# Substitutions in a nanobody designed against a zinc ribbon domain-containing protein

The target was a zinc ribbon domain-containing protein from a Bacillota bacterium, and the sequence used may represent one domain of it.

Target sequence: MEDFIKNLKKEFNKGVAAVSAKSKELIETAKIKGQIEDLKESKRRLFQEIGEIIYQISLDPNHGGEEVIKEKCRAVTELDQQIQAKEGELKKIYQEAQEAAGKSVCESCGAVMGEDAKFCSNCGARIVKVEKGDN

The site was a largely helical stretch near the N-terminus, with an adjoining loop. The binder was a 118-residue nanobody.

Starting design: EVQLQESGGGLVQAGGSLRLSCAASGSLLNVFLAGWYRQAPGKQREVVAVIVGGRYTKYVDSVKGRFTISRDNAKNTVYLQMNSLKPEDTAVYYCNVIPRENLDDEEWGKGTLVTVSS

Structure prediction before any mutation:
Amino acid sequence: MEDFIKNLKKEFNKGVAAVSAKSKELIETAKIKGQIEDLKESKRRLFQEIGEIIYQISLDPNHGGEEVIKEKCRAVTELDQQIQAKEGELKKIYQEAQEAAGKSVCESCGAVMGEDAKFCSNCGARIVKVEKGDN
Amino acid sequence: EVQLQESGGGLVQAGGSLRLSCAASGSLLNVFLAGWYRQAPGKQREVVAVIVGGRYTKYVDSVKGRFTISRDNAKNTVYLQMNSLKPEDTAVYYCNVIPRENLDDEEWGKGTLVTVSS
């Protein structure tokens, strides 16, 4: 009895494994975009906190807080670096998905073209063809 | 641990509308991603729509312009508004959430049947 119930729970937990490959790609992309959103929200919050300290200093020059402002500015810089890294991950995933579909992505402007394009129809840049092994 | 309960499924004629609801037993403020999936008999479960963070949404191409996902944190509920329904939308619809603490952990609802007749 308990082994049967345990096996049913395993089959429910395999629900993610039964999800289509296209759905897994959409979810992966959505997770990365959501992480970028969270990082941007943290950055907005840090700016608000910095502004609040600066306002208190304008009311009372002896309020202090300069060291906290410096710490929060360093945190903003770290968030920007993380955002750019996540944006790079998205660009890579997009390029790989287009290439797997037999398309090319212009390295100059990001436009999507057919696999046989020699020049970008959007910007005119020459397309470097990826030679798949015909061997 | 968040428990999910879907509602709003049923039988509707093509061209009609339904609103699915997914009530969470805990706070949605701790939820990173909420989504709706569907599974037709004999097919893999496919994502329909996701909402991440509270403002980023994404849809599978077959439902764009017809379906809208949203969340109401005050009611701890995720919605799927389905308009212009087609027979191919017939499936069991599942709600799914991923918590902020562990993006590899997810919770599923038990599903609600949507049947679209021609």

Residues are numbered sequentially along each chain, without an antibody numbering scheme. At the start, the binder's framework lay against target Ala18 to Ser20, Ser23, Leu26 and Ile27, while its CDR loops covered the helix from Leu26 to Asp38.

All structures and effects on binding here were computational predictions, and none was measured. Each trial modified the best design so far, called the reference, and was compared with it.

## Trial 1: Phe32 to Pro

Replacing Phe32 with Pro in CDR1 reduced predicted binding. The phenyl ring had rested on target Lys31, Gly34 and Gln35, and the variant could not be placed reliably on the target. Proline offers less surface and restricts the backbone, either of which may have mattered.

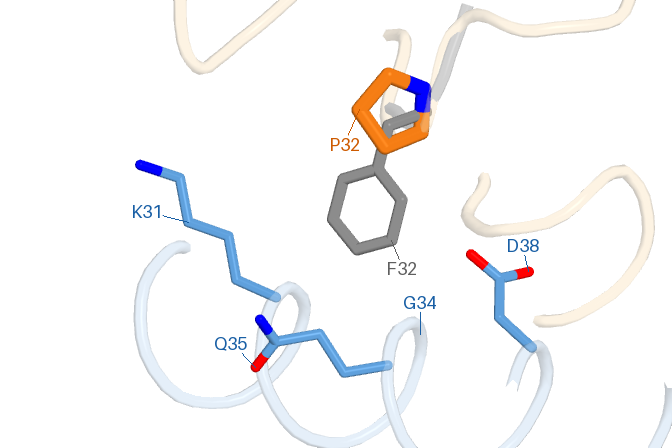
Binder Phe32 to Pro, overlaid on the earlier pose near target Lys31, Gly34, Gln35 and Asp38, with the old side chain gray, the new one orange and target residues blue. Throughout, dashed lines are the polar contacts of just the one model drawn; some don't hold up in repeat predictions, and the text doesn't count them.

## Trial 2: Tyr59 to Phe and Ile98 to Tyr

With Tyr59 to Phe in CDR2 and Ile98 to Tyr in CDR3, predicted binding was unchanged. Position 59 made no lasting contact in either form. Ile98 had only grazed target Lys31, whereas the larger Tyr packed against Ile27 and Lys31, and binder Leu33 gained packing too. The extra contact brought no evident benefit.

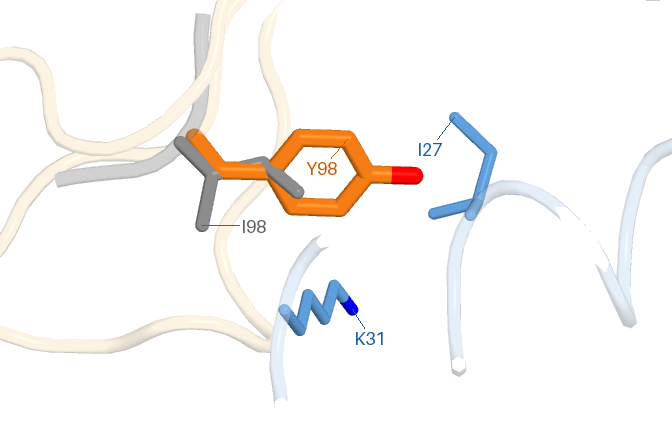
Binder Ile98 to Tyr beside target Ile27 and Lys31.

## Trial 3: Arg100 to Lys

Changing Arg100 to Lys in CDR3 left the ranking about the same. Arg had formed a salt bridge with target Asp38, which the shorter Lys did not maintain despite its positive charge. That bridge therefore appeared dispensable.

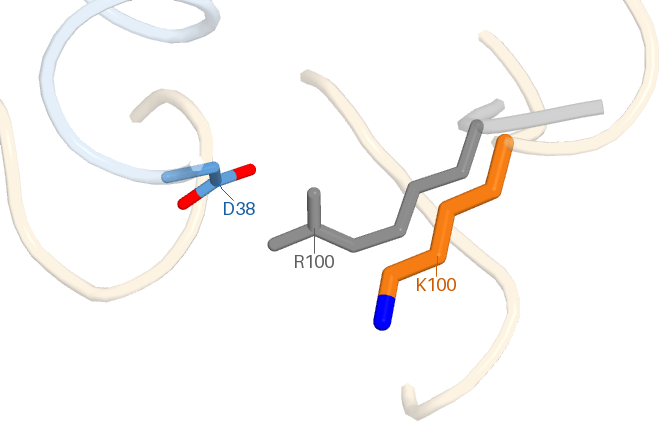
Binder Arg100 to Lys near target Asp38.

## Trial 4: Phe32 to Val

The CDR1 substitution Phe32 to Val was predicted to bind far more weakly. As with Pro, no dependable binding pose emerged. Val is hydrophobic but short and branched, and probably could not cover target Lys31, Gly34 and Gln35 as the ring had.

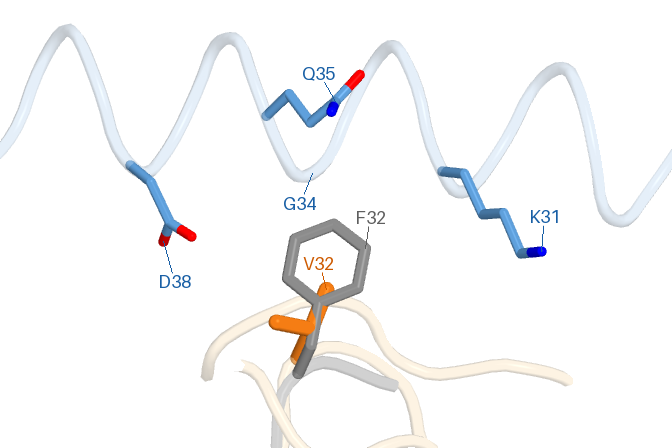
Binder Phe32 to Val, overlaid on the earlier pose near target Lys31, Gly34, Gln35 and Asp38.

## Trial 5: Arg55 to Thr and Leu103 to Ile

Combining Arg55 to Thr in CDR2 with Leu103 to Ile in CDR3 left predicted binding unchanged. Thr gave up Arg's packing and salt bridge with target Glu37, but also removed a positive charge near target Arg44, so the effects may have offset each other. Ile103 kept the backbone hydrogen bond to target Lys31 and lost the packing on Gln35.

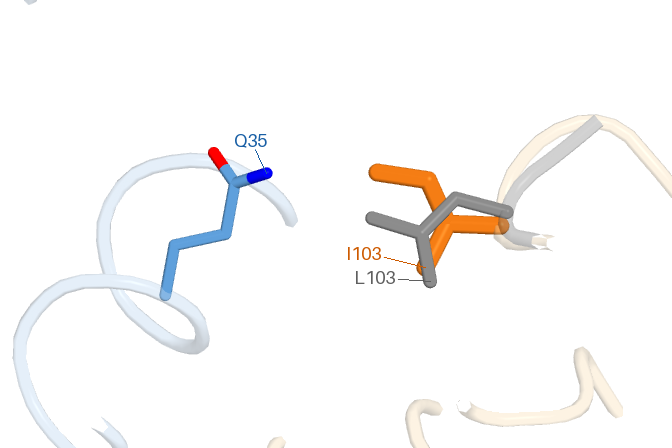
Binder Leu103 to Ile near target Gln35.

## Trial 6: Arg100 to Asn and Leu103 to His

The CDR3 pair Arg100 to Asn and Leu103 to His ranked level with the reference. Neither new residue held the old contacts with target Asp38, Lys31 and Gln35. The pose shifted, costing framework Arg45 its backbone hydrogen bond to target Ala18, while binder Leu33 and Tyr56 gained packing. These CDR3 side chains seemed replaceable.

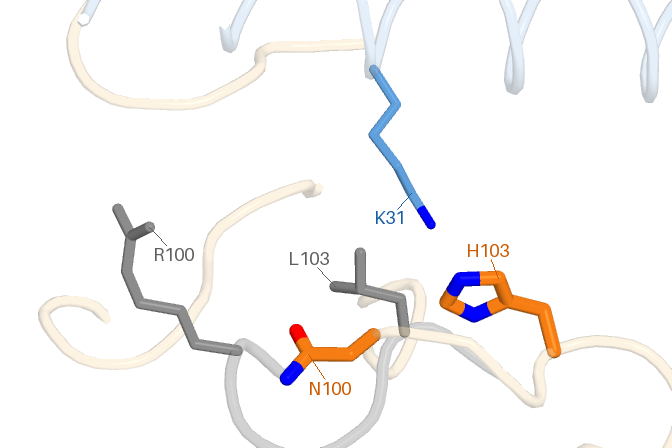
Binder Arg100 to Asn and Leu103 to His near target Lys31, with the old binder overlaid on the new pose.

## Trial 7: Phe32 to Ser and Glu106 to Phe

Phe32 to Ser in CDR1, together with Glu106 to Phe in CDR3, ranked worse. Small, polar Ser lost the ring's packing, and Phe106 lost Glu's marginal contact with target Val16. The binder shifted: its Glu46 gained hydrogen bonds to target Ser20 and Ser23, while its Arg45 and Leu103 lost contacts. Earlier trials pointed to position 32, although this pair did not isolate it.

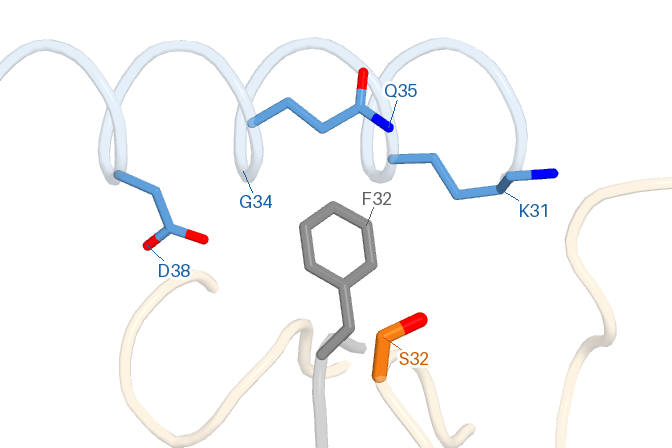
Binder Phe32 to Ser near target Lys31, Gly34, Gln35 and Asp38.

## Trial 8: Gly54 to Arg and Lys58 to Glu

Two CDR2 substitutions, Gly54 to Arg and Lys58 to Glu, improved predicted binding, and the variant became the reference. Gly54 had made no stable contact. Arg lay along target Asp38 and Glu41, formed a salt bridge and backbone-mediated hydrogen bonds with Asp38, and hydrogen-bonded to Ser42. Lys58 had sat near the like-charged target Lys33, whereas Glu formed a salt bridge with it and still packed on Leu26.

Binder Leu33 and Tyr56 also gained packing, while Leu103 loosened. Both substitutions complemented the local target charge, but their contributions could not be separated.

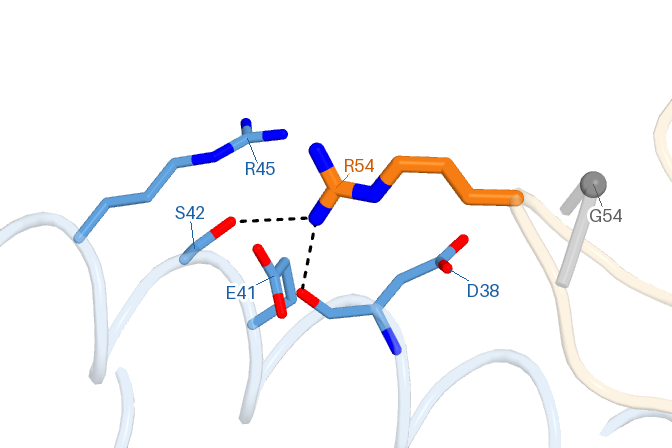
Binder Gly54 to Arg near target Asp38, Glu41, Ser42 and Arg45, with the old binder overlaid on the new pose.

## Trial 9: Arg54 to Ser and Tyr56 to Gln

Predicted binding was reduced by Arg54 to Ser with Tyr56 to Gln, both in CDR2. Ser hydrogen-bonded to target Asp38 and Glu41 but lacked Arg's salt bridge, packing and reach to Ser42. Gln kept Tyr's packing on target Lys33 and Gly34 but not on Ala30 or Glu37, and binder Glu58 came away from Leu26. Reduced coverage at either substituted position could have been responsible.

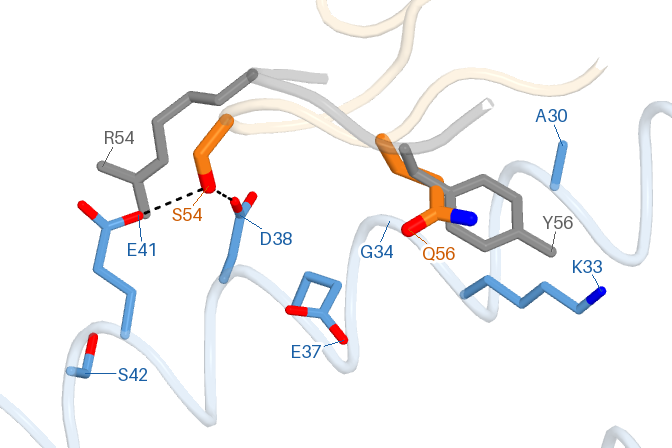
Binder Arg54 to Ser and Tyr56 to Gln along target Ala30, Lys33, Gly34, Glu37, Asp38, Glu41 and Ser42.

## Trial 10: Leu33 to Ala and Tyr56 to Trp

The variant with Leu33 to Ala in CDR1 and Tyr56 to Trp in CDR2 ranked far worse. Leu had packed on target Lys31 and Tyr along the helix from Ala30 to Glu37, but the variant's placement was uncertain. Ala may have left a gap, or Trp may have been too bulky.

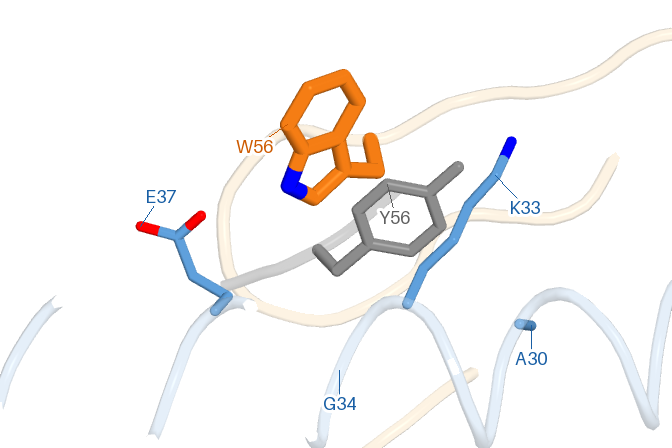
Binder Tyr56 to Trp near target Ala30, Lys33, Gly34 and Glu37.

## Trial 11: Ile98 to Val

Shortening Ile98 to Val in CDR3 left predicted binding unchanged. Both side chains only brushed target Lys31, so the missing carbon probably contributed little.

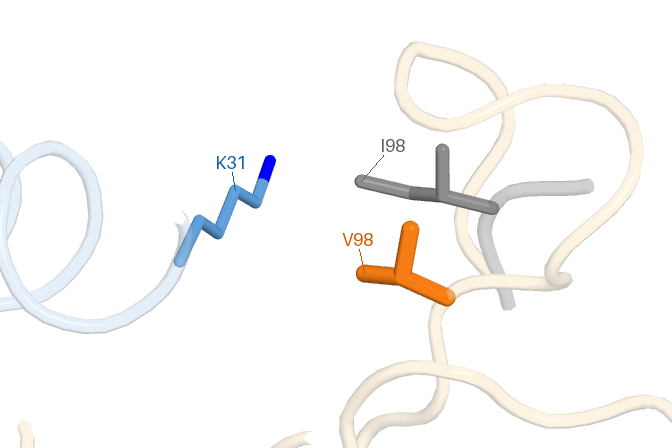
Binder Ile98 to Val beside target Lys31.

## Trial 12: Glu58 to Arg and Ile98 to Phe

With Glu58 to Arg in CDR2 and Ile98 to Phe in CDR3, the nanobody was predicted to bind more weakly. Arg58 still packed on target Leu26 but replaced the salt bridge to Lys33 with a like-charge pairing. Phe98 added packing on target Ile27 and Lys31, while binder Arg54 lost some contact with Asp38 and Glu41. Since an aromatic residue at 98 had been tolerated in trial 2, charge reversal was the likelier cause, though it was not tested alone.

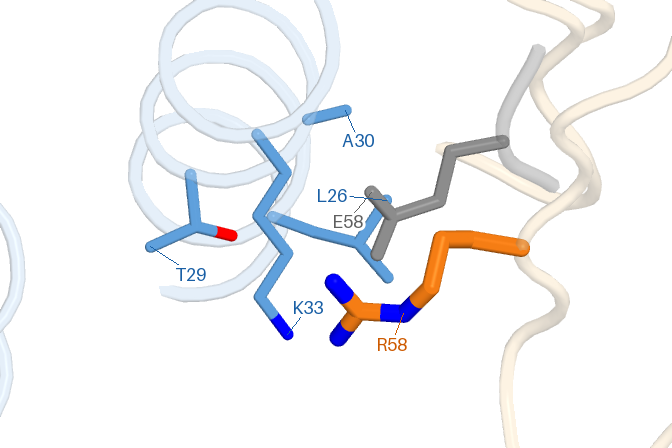
Binder Glu58 to Arg near target Leu26, Thr29, Ala30 and Lys33.

## Trial 13: Leu103 to Ile

On its own, Leu103 to Ile in CDR3 ranked about the same. Leu had only skimmed target Lys31 and Gln35 in this reference, and Ile packed on Lys31. As in trials 5 and 6, the position appeared permissive.

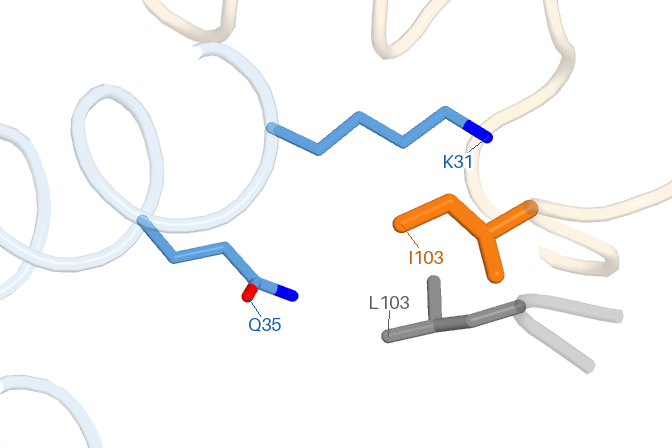
Binder Leu103 to Ile near target Lys31 and Gln35.

## Trial 14: Val52 to Ala

Trimming Val52 to Ala in CDR2 improved predicted binding, and this design became the reference. Val had packed on target Ala30 and Gly34, which Ala touched only lightly. However, binder Phe32 gained packing on Gly34, Val50 packed on Leu26, and Leu103 recovered its backbone hydrogen bond to Lys31. The smaller side chain may have let its neighbors settle against the helix.

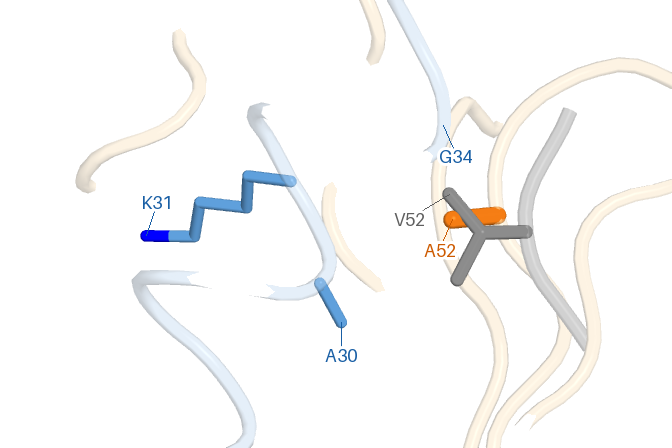
Binder Val52 to Ala facing target Ala30, Lys31 and Gly34.

## Trial 15: Gly53 to Tyr

Predicted binding was greatly reduced by Gly53 to Tyr in CDR2. Both residues made only slight contact with target Asp38, so the direct contacts did not explain the drop. Binder Arg54 and Arg45 lost backbone hydrogen bonds and Leu33 lost packing, although Tyr56 and Arg100 gained polar contacts. The loop may have needed glycine's small size or backbone freedom.

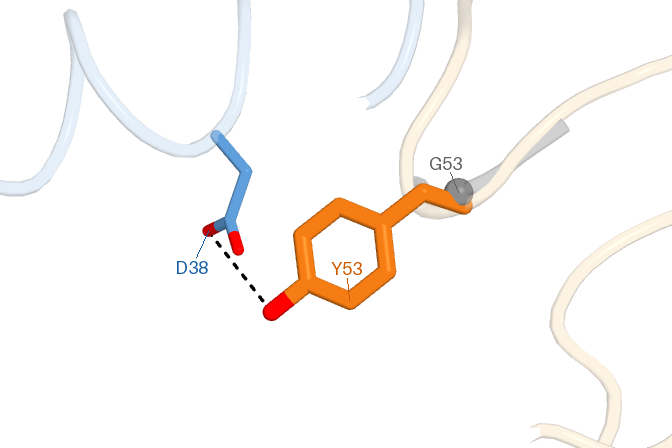
Binder Gly53 to Tyr near target Asp38, with the old binder overlaid on the new pose.

## Trial 16: Phe32 to Leu

The CDR1 substitution Phe32 to Leu ranked worse. Leu packed on the same target residues, Lys31, Gly34 and Gln35. However, binder Leu33 left Lys31, and Arg54 lost its packing and backbone hydrogen bond with Asp38, which Arg100 now bridged. The flat ring probably seated the surrounding loops in a way that an aliphatic side chain could not.

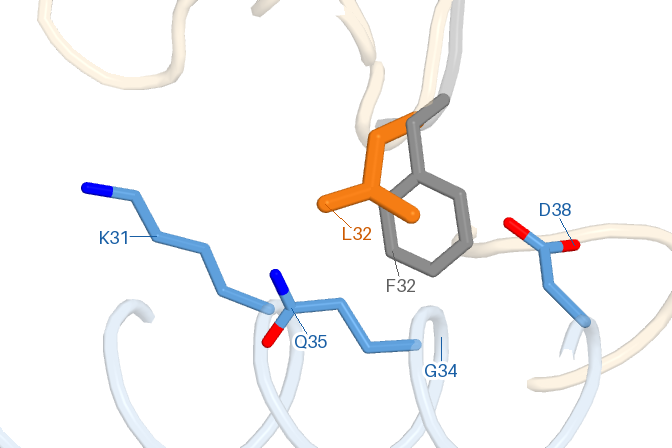
Binder Phe32 to Leu near target Lys31, Gly34, Gln35 and Asp38, with the old binder overlaid on the new pose.

## Trial 17: Glu101 to Asp

Exchanging Glu101 for Asp in CDR3 left predicted binding unchanged. The charge was conserved, and neither residue made persistent contact with the target.

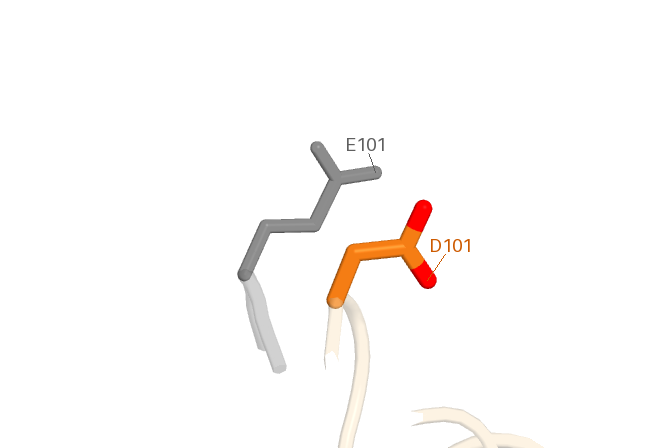
Binder Glu101 to Asp, with no target residue close enough to be drawn.

## The final design and what the target wants

The best design came from trial 14 and carried Val52 to Ala, Gly54 to Arg and Lys58 to Glu. It ranked far better than the start, with moderate confidence in its predicted interface.

Final design: EVQLQESGGGLVQAGGSLRLSCAASGSLLNVFLAGWYRQAPGKQREVVAVIAGRRYTEYVDSVKGRFTISRDNAKNTVYLQMNSLKPEDTAVYYCNVIPRENLDDEEWGKGTLVTVSS

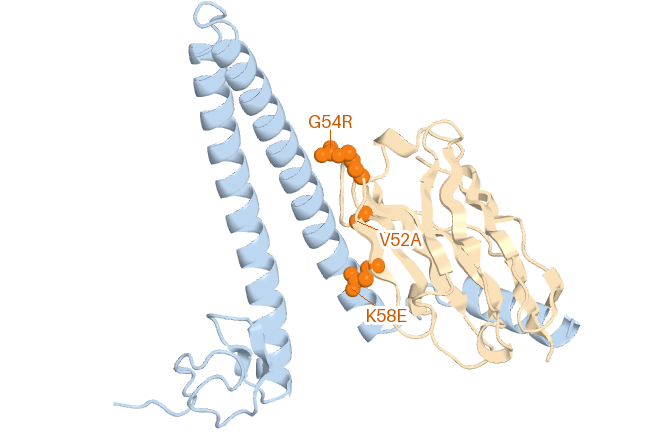
The final complex, with the target pale blue, the binder pale orange and side chains that differ from the start as orange spheres.

The predictions favored an interface carried by CDR1 and CDR2. Binder position 32 preferred Phe over target Lys31, Gly34 and Gln35, with small residues beside it in CDR2: Ala52 and Gly53. Leu33 and Tyr56 supplied further packing and seemed worth keeping, although they were changed only in pairs. The framework, never substituted, held target Ala18 to Ser23 through packing and backbone hydrogen bonds.

The predictions also favored, as a pair, a long positive side chain at binder position 54, facing target Asp38 and Glu41, and an acidic one at 58, near target Lys33. In the final model, Arg54 and Arg55 formed salt bridges with Glu41, though Arg54 also approached target Arg45. Glu58 retained only its packing on Leu26, so avoiding repulsion may have mattered more than forming a bridge.

CDR3 positions 98, 100, 101 and 103 tolerated change without predicted gain. The predictions argued against replacing the ring at 32 with a smaller side chain, adding bulk at 52 or 53, and, less certainly, placing a positive charge at 58.